# Side-chain swaps in an antibody Fv modelled against lipid-A-disaccharide synthase

The starting design, an antibody Fv, had no reliable placement on its target, a sequence from gammaproteobacterial lipid-A-disaccharide synthase. All structures and binding effects described here were computed, not measured.

Target: MTEQRPLTIALVAGETSGDILGAGLIRALKERVPNARFVGVAGPRMQAEGCEAWYEMEETGSDGHC

Starting design: VH: QVQLRESGPGLVKPSQTLSLTCTVSGDSVNDVFYIWNWIRQRPGRGLEWIGYIAGGEDTDYNPSLRSRIAISLETAKNQLSLRLSSVSAADTAIYYCARVSAFFKGLSIYAAMDFWGQGTLVTVSS VL: DIQMTQSPSSLSASVGDRVTITCRASHNILKALNWYQQKPGKAPKLLIYAASYLLSGVPSRFSGSGSRTDFTLTISSLQPEDFAAYYCQQTLSGSFTFGQGTRLEIK

Heavy- and light-chain residues carry the prefixes H: and L:, and target residues have none. Numbering runs sequentially along each chain. Each design was made from, and compared with, the best so far, called the template.

## The CDR loops

The first design combined H:I35L in CDR-H1 with H:S101Q in CDR-H3, neither original residue having assignable contacts. It ranked level with the template, which was retained. The Fv still lacked a dependable pose.

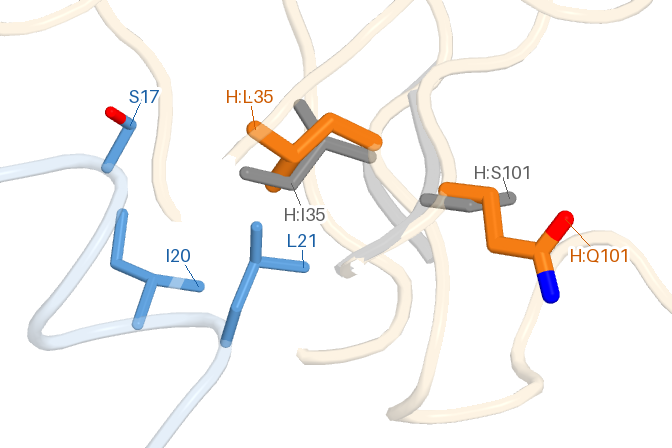
H:I35L and H:S101Q near target S17, I20 and L21, with old side chains gray, new ones orange and target residues blue. Only one of the repeated predictions is pictured each time, with dashes for its possible hydrogen bonds; the description keeps to bonds found in a majority of the models.

H:S108W enlarged a CDR-H3 serine, also without known partners. The prediction was essentially unchanged, and the placement remained uncertain.

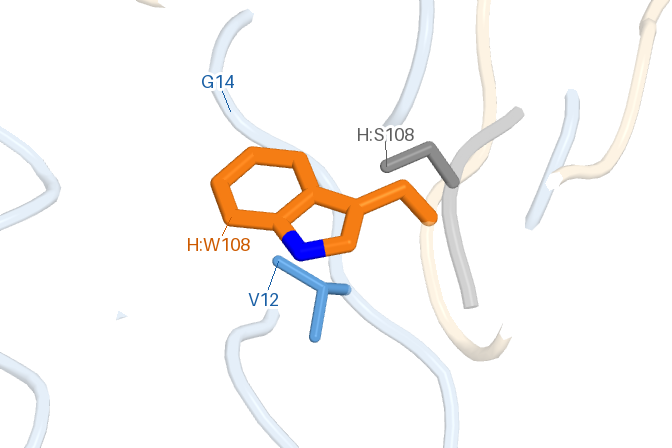
H:S108W with target V12 and G14.

Next, H:F33L in CDR-H1 was paired with L:F96Y in CDR-L3, replacing two phenylalanines whose contacts were undefined. The modelled interface improved greatly, and this design became the template. In the pose that emerged, H:L33 rested against L25 of a target helix, while L:Y96 touched and hydrogen-bonded to S17, earlier in that helix. Leucine may have fitted the helical surface better, and tyrosine supplied a hydroxyl that phenylalanine lacks, but their contributions could not be separated.

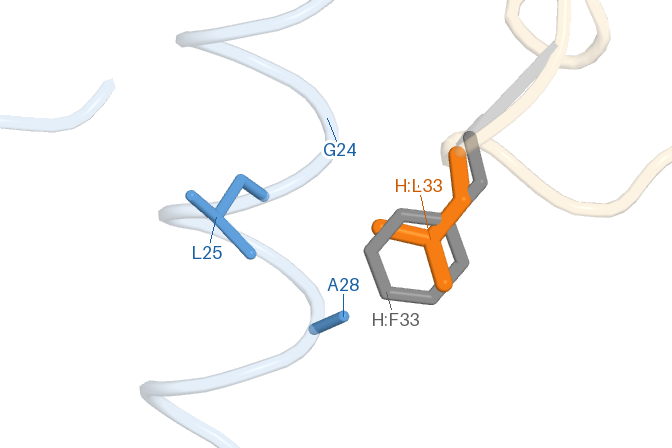
H:F33L with target G24, L25 and A28.

## CDR-H3 and its surroundings

H:S108N and L:T91M altered a serine that grazed V12, in a target strand, and a CDR-L3 threonine that brushed E15 and S17. The pair ranked worse. Asparagine packed against V12, methionine remained in marginal contact, and H:I109 exchanged L21 for M46. These shifts did not identify which swap was responsible.

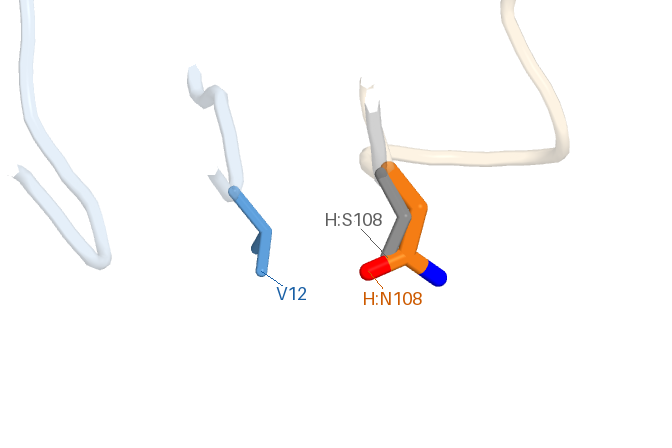
H:S108N with target V12.

H:A102W replaced an alanine lying against L21, and L:T91N again changed the threonine near E15 and S17. The combination was predicted to be severely damaging. No reliable pose survived. Tryptophan plausibly needed more room than the helix allowed, although the asparagine could also have contributed.

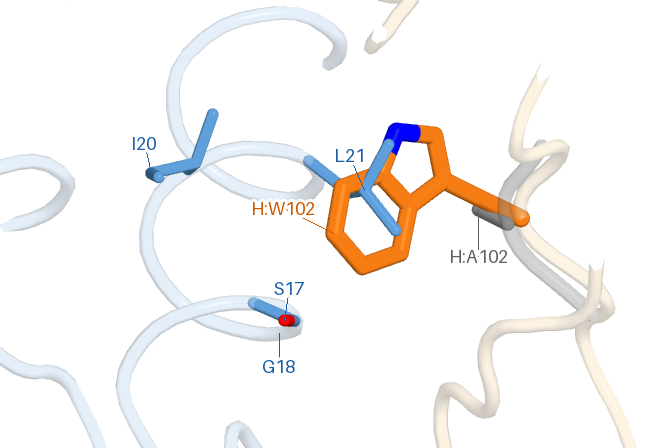
H:A102W, laid onto the earlier design's pose, with target S17, G18, I20 and L21.

H:S108W was then tried on the current template, where the serine only skimmed V12. It was predicted to be tolerated, without advantage. Tryptophan made fuller contact with V12, but H:I109 lost G18, perhaps offsetting any gain.

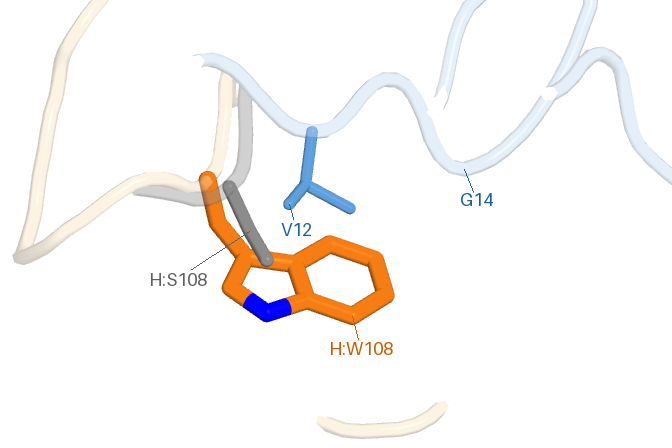
H:S108W with target V12 and G14.

H:L107G removed a side chain that packed against A10, at a position whose backbone hydrogen-bonded to that of V12. The modelled interface deteriorated sharply. The backbone bond persisted, but the A10 contact disappeared, H:I109 left G18 and L21, and H:D58 lost its packing with R45. Leucine probably both covered the strand and steadied the loop, which flexible glycine would do poorly.

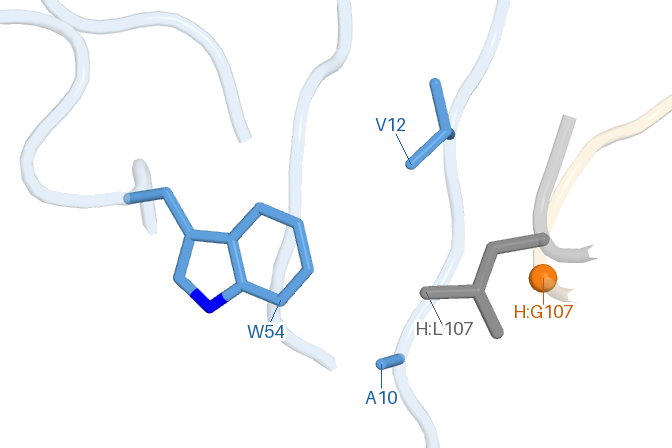
H:L107G with target A10, V12 and W54.

H:S108Y placed another aromatic ring where serine had scarcely reached V12. The ranking hardly moved. Tyrosine, like tryptophan, lay against V12, suggesting that this position had room for bulk but gained little from it.

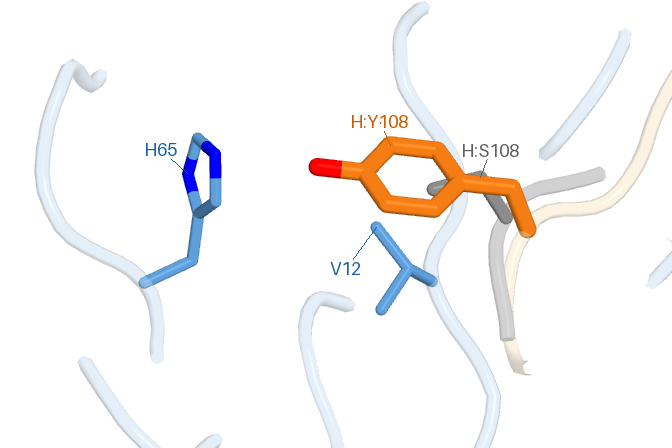
H:S108Y with target V12 and H65.

H:L33V shortened the leucine touching L25, while H:L107G again removed the one touching A10. Together they were computed to be unfavorable. Valine met G24 instead, and glycine kept only the backbone bond to V12. H:Y52 gained S17 and H:F104 gained L11, but H:I109 lost G18 and L21, and L:L92 lost E15. The glycine could explain the decline, which was milder than with H:L107G alone, so valine could not be judged harmful.

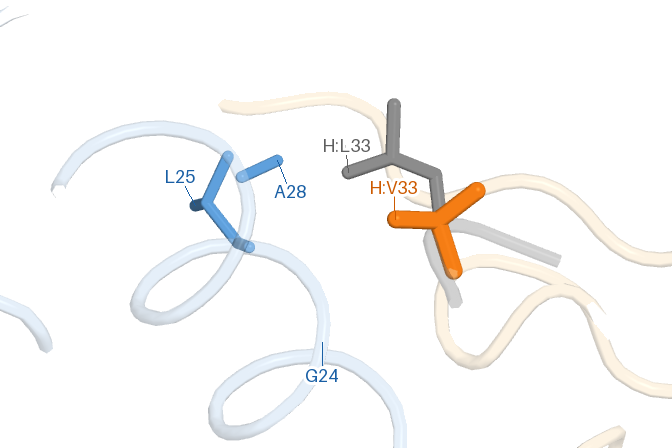
H:L33V with target G24, L25 and A28.

## CDR-L3 and CDR-H2

L:T91H changed only the threonine at the fringe of E15 and S17. It was predicted to be advantageous and entered the template. Histidine packed against E15, a loop residue just before the helix, and hydrogen-bonded to it. Its ring probably offered the glutamate a donor at a suitable reach, and the gain came despite H:I109 losing L21.

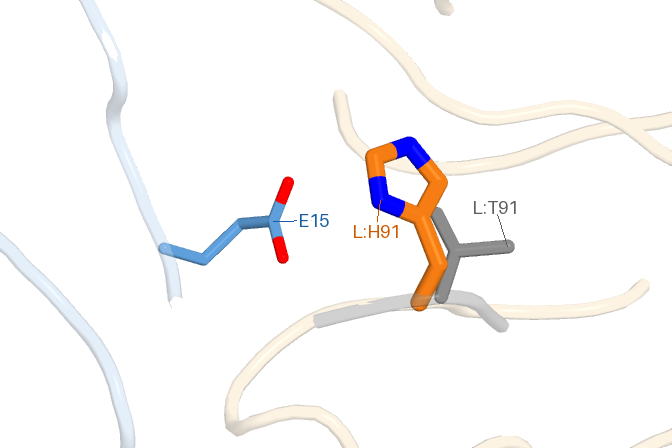
L:T91H with target E15.

H:Y52F removed the hydroxyl from a CDR-H2 ring resting on I20, and L:L92S replaced a leucine lying against E15. This design ranked better, and both swaps were carried forward. Phenylalanine kept the I20 contact, whereas serine made only faint contact with E15. A small polar residue may have suited the acidic neighbor better than leucine, but the contacts alone did not explain the gain.

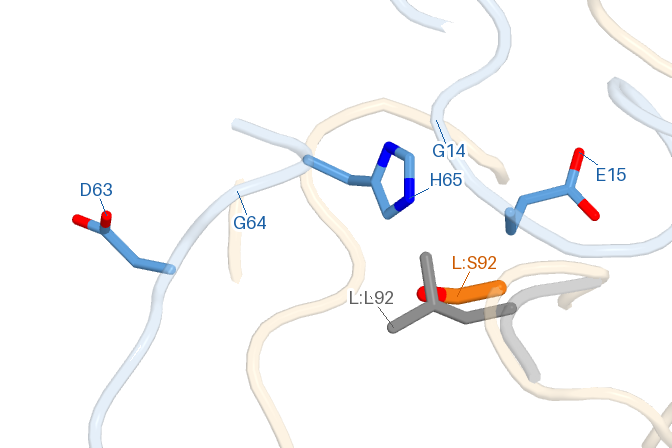
L:L92S with target G14, E15 and D63 to H65.

## The target strand and the I20–R45 surface

H:S108D introduced a charge at the serine bordering V12. It was accompanied by H:I109V, at an isoleucine that touched L11 and G18 and shared a backbone hydrogen bond with V12. The modelled interface deteriorated. Aspartate packed against V12, and valine retained G18 and the backbone bond but lost L11. Either reduced hydrophobic cover or a charge beside a nonpolar residue could have been the cause.

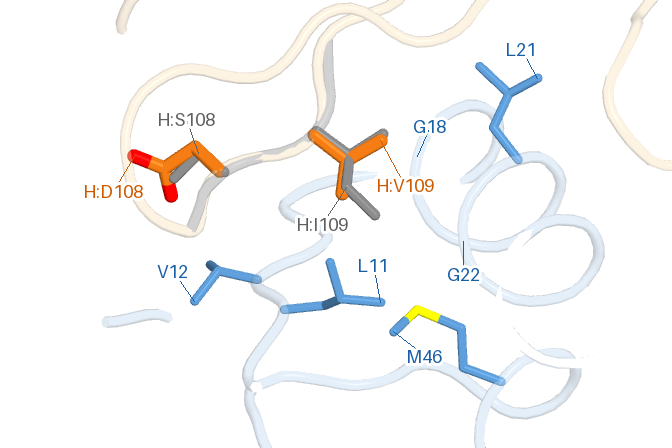
H:S108D and H:I109V with target L11, V12, G18, L21, G22 and M46.

H:D58I replaced a CDR-H2 aspartate that contacted I20 and R45 and formed a salt bridge with the latter. The swap was computed to be neutral. Isoleucine touched both residues without the bridge, so nonpolar packing may have compensated, or the charge pair may have contributed little.

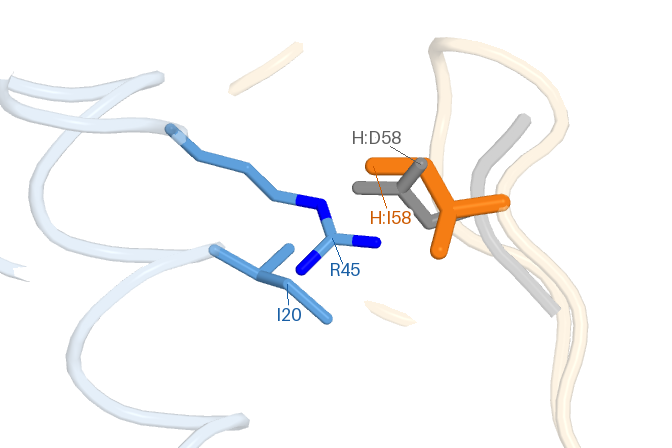
H:D58I with target I20 and R45.

H:D58I was repeated with H:F52Y, changing both the partner of R45 and the ring on I20. The design ranked alongside the template, which stayed in place. Again the bridge was lost and the packing preserved. The hydroxyl at H:52 apparently mattered little, which pointed tentatively to L:L92S as the source of the earlier gain.

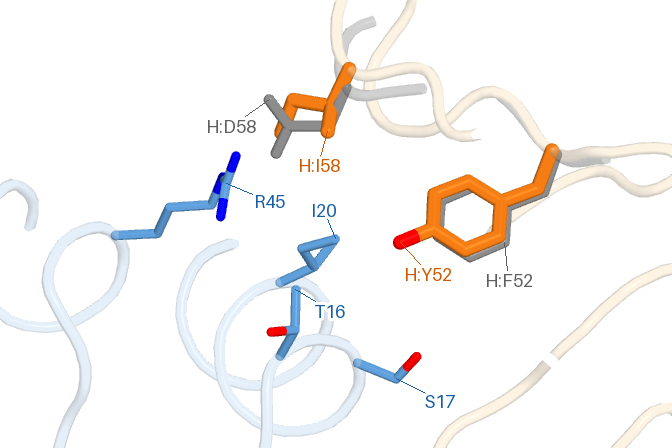
H:D58I and H:F52Y with target T16, S17, I20 and R45.

Another design joined H:D58I, at the salt bridge to R45, with H:L107G, at the leucine covering A10. It ranked far worse. Isoleucine still touched I20 and R45, and glycine kept its backbone bond but lost A10. Given how each swap had behaved alone, the missing leucine was the likely cause.

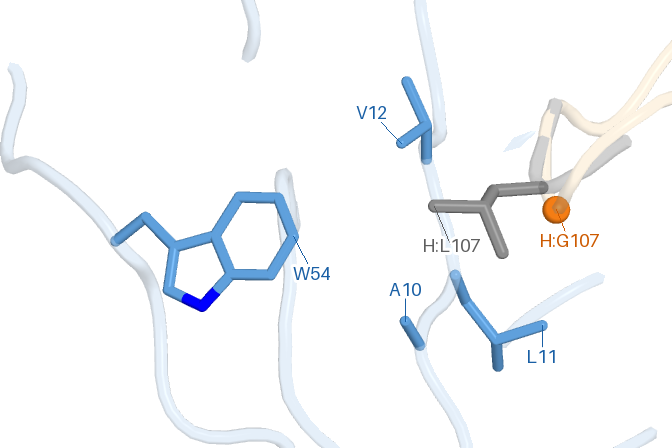
H:L107G with target A10, L11, V12 and W54.

H:I109V, at the isoleucine spanning L11 and G18, was combined with H:Y110S, at a tyrosine just reaching L21. The pair was computed to be unfavorable. Valine again gave up L11, while serine stayed marginally in touch with L21. The recurring loss suggested that isoleucine's extra carbon mattered, although H:I109V was never tested alone.

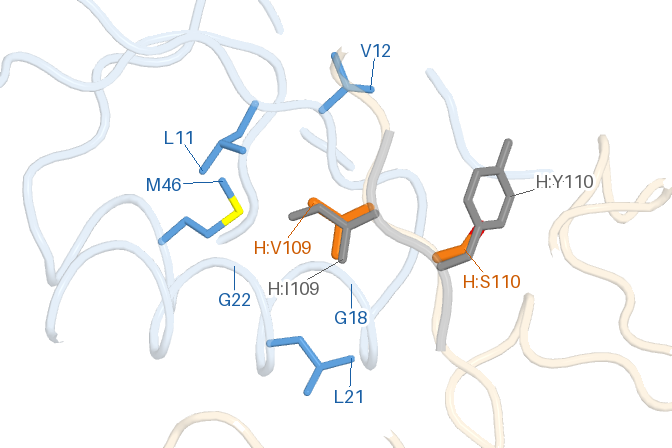
H:I109V and H:Y110S with target L11, V12, G18, L21, G22 and M46.

## The resulting interface

The best design carried H:F33L, H:Y52F, L:T91H, L:L92S and L:F96Y. It ranked far above the start and had a confidently predicted interface.

Final design: VH: QVQLRESGPGLVKPSQTLSLTCTVSGDSVNDVLYIWNWIRQRPGRGLEWIGFIAGGEDTDYNPSLRSRIAISLETAKNQLSLRLSSVSAADTAIYYCARVSAFFKGLSIYAAMDFWGQGTLVTVSS VL: DIQMTQSPSSLSASVGDRVTITCRASHNILKALNWYQQKPGKAPKLLIYAASYLLSGVPSRFSGSGSRTDFTLTISSLQPEDFAAYYCQQHSSGSYTFGQGTRLEIK

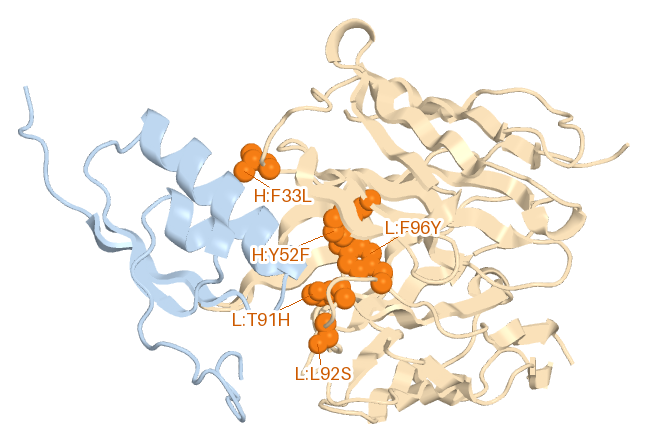
The final complex, with the target pale blue, the binder pale orange and side chains that differ from the start as orange spheres.

The predictions favored a largely nonpolar surface against the target helix: H:V32 on G24 and R27, H:L33 and H:F104 on L25, H:I35 on S17, I20 and L21, an aromatic H:52 on I20, and a small H:A102 on L21. Along the strand, they favored H:L107 and H:I109, which bonded to the V12 backbone while covering A10 and L11. Polar recognition came from the hydrogen bonds of L:H91 to E15 and L:Y96 to S17, with a small serine alongside at L:92.

H:58 accepted aspartate or isoleucine against R45, and H:108 accepted serine or an aromatic ring. The clearest change to avoid was glycine at H:107. Tryptophan at H:102, valine at H:109, serine at H:110, asparagine or aspartate at H:108, and methionine or asparagine at L:91 also warranted caution, although each was disfavored only as part of a pair.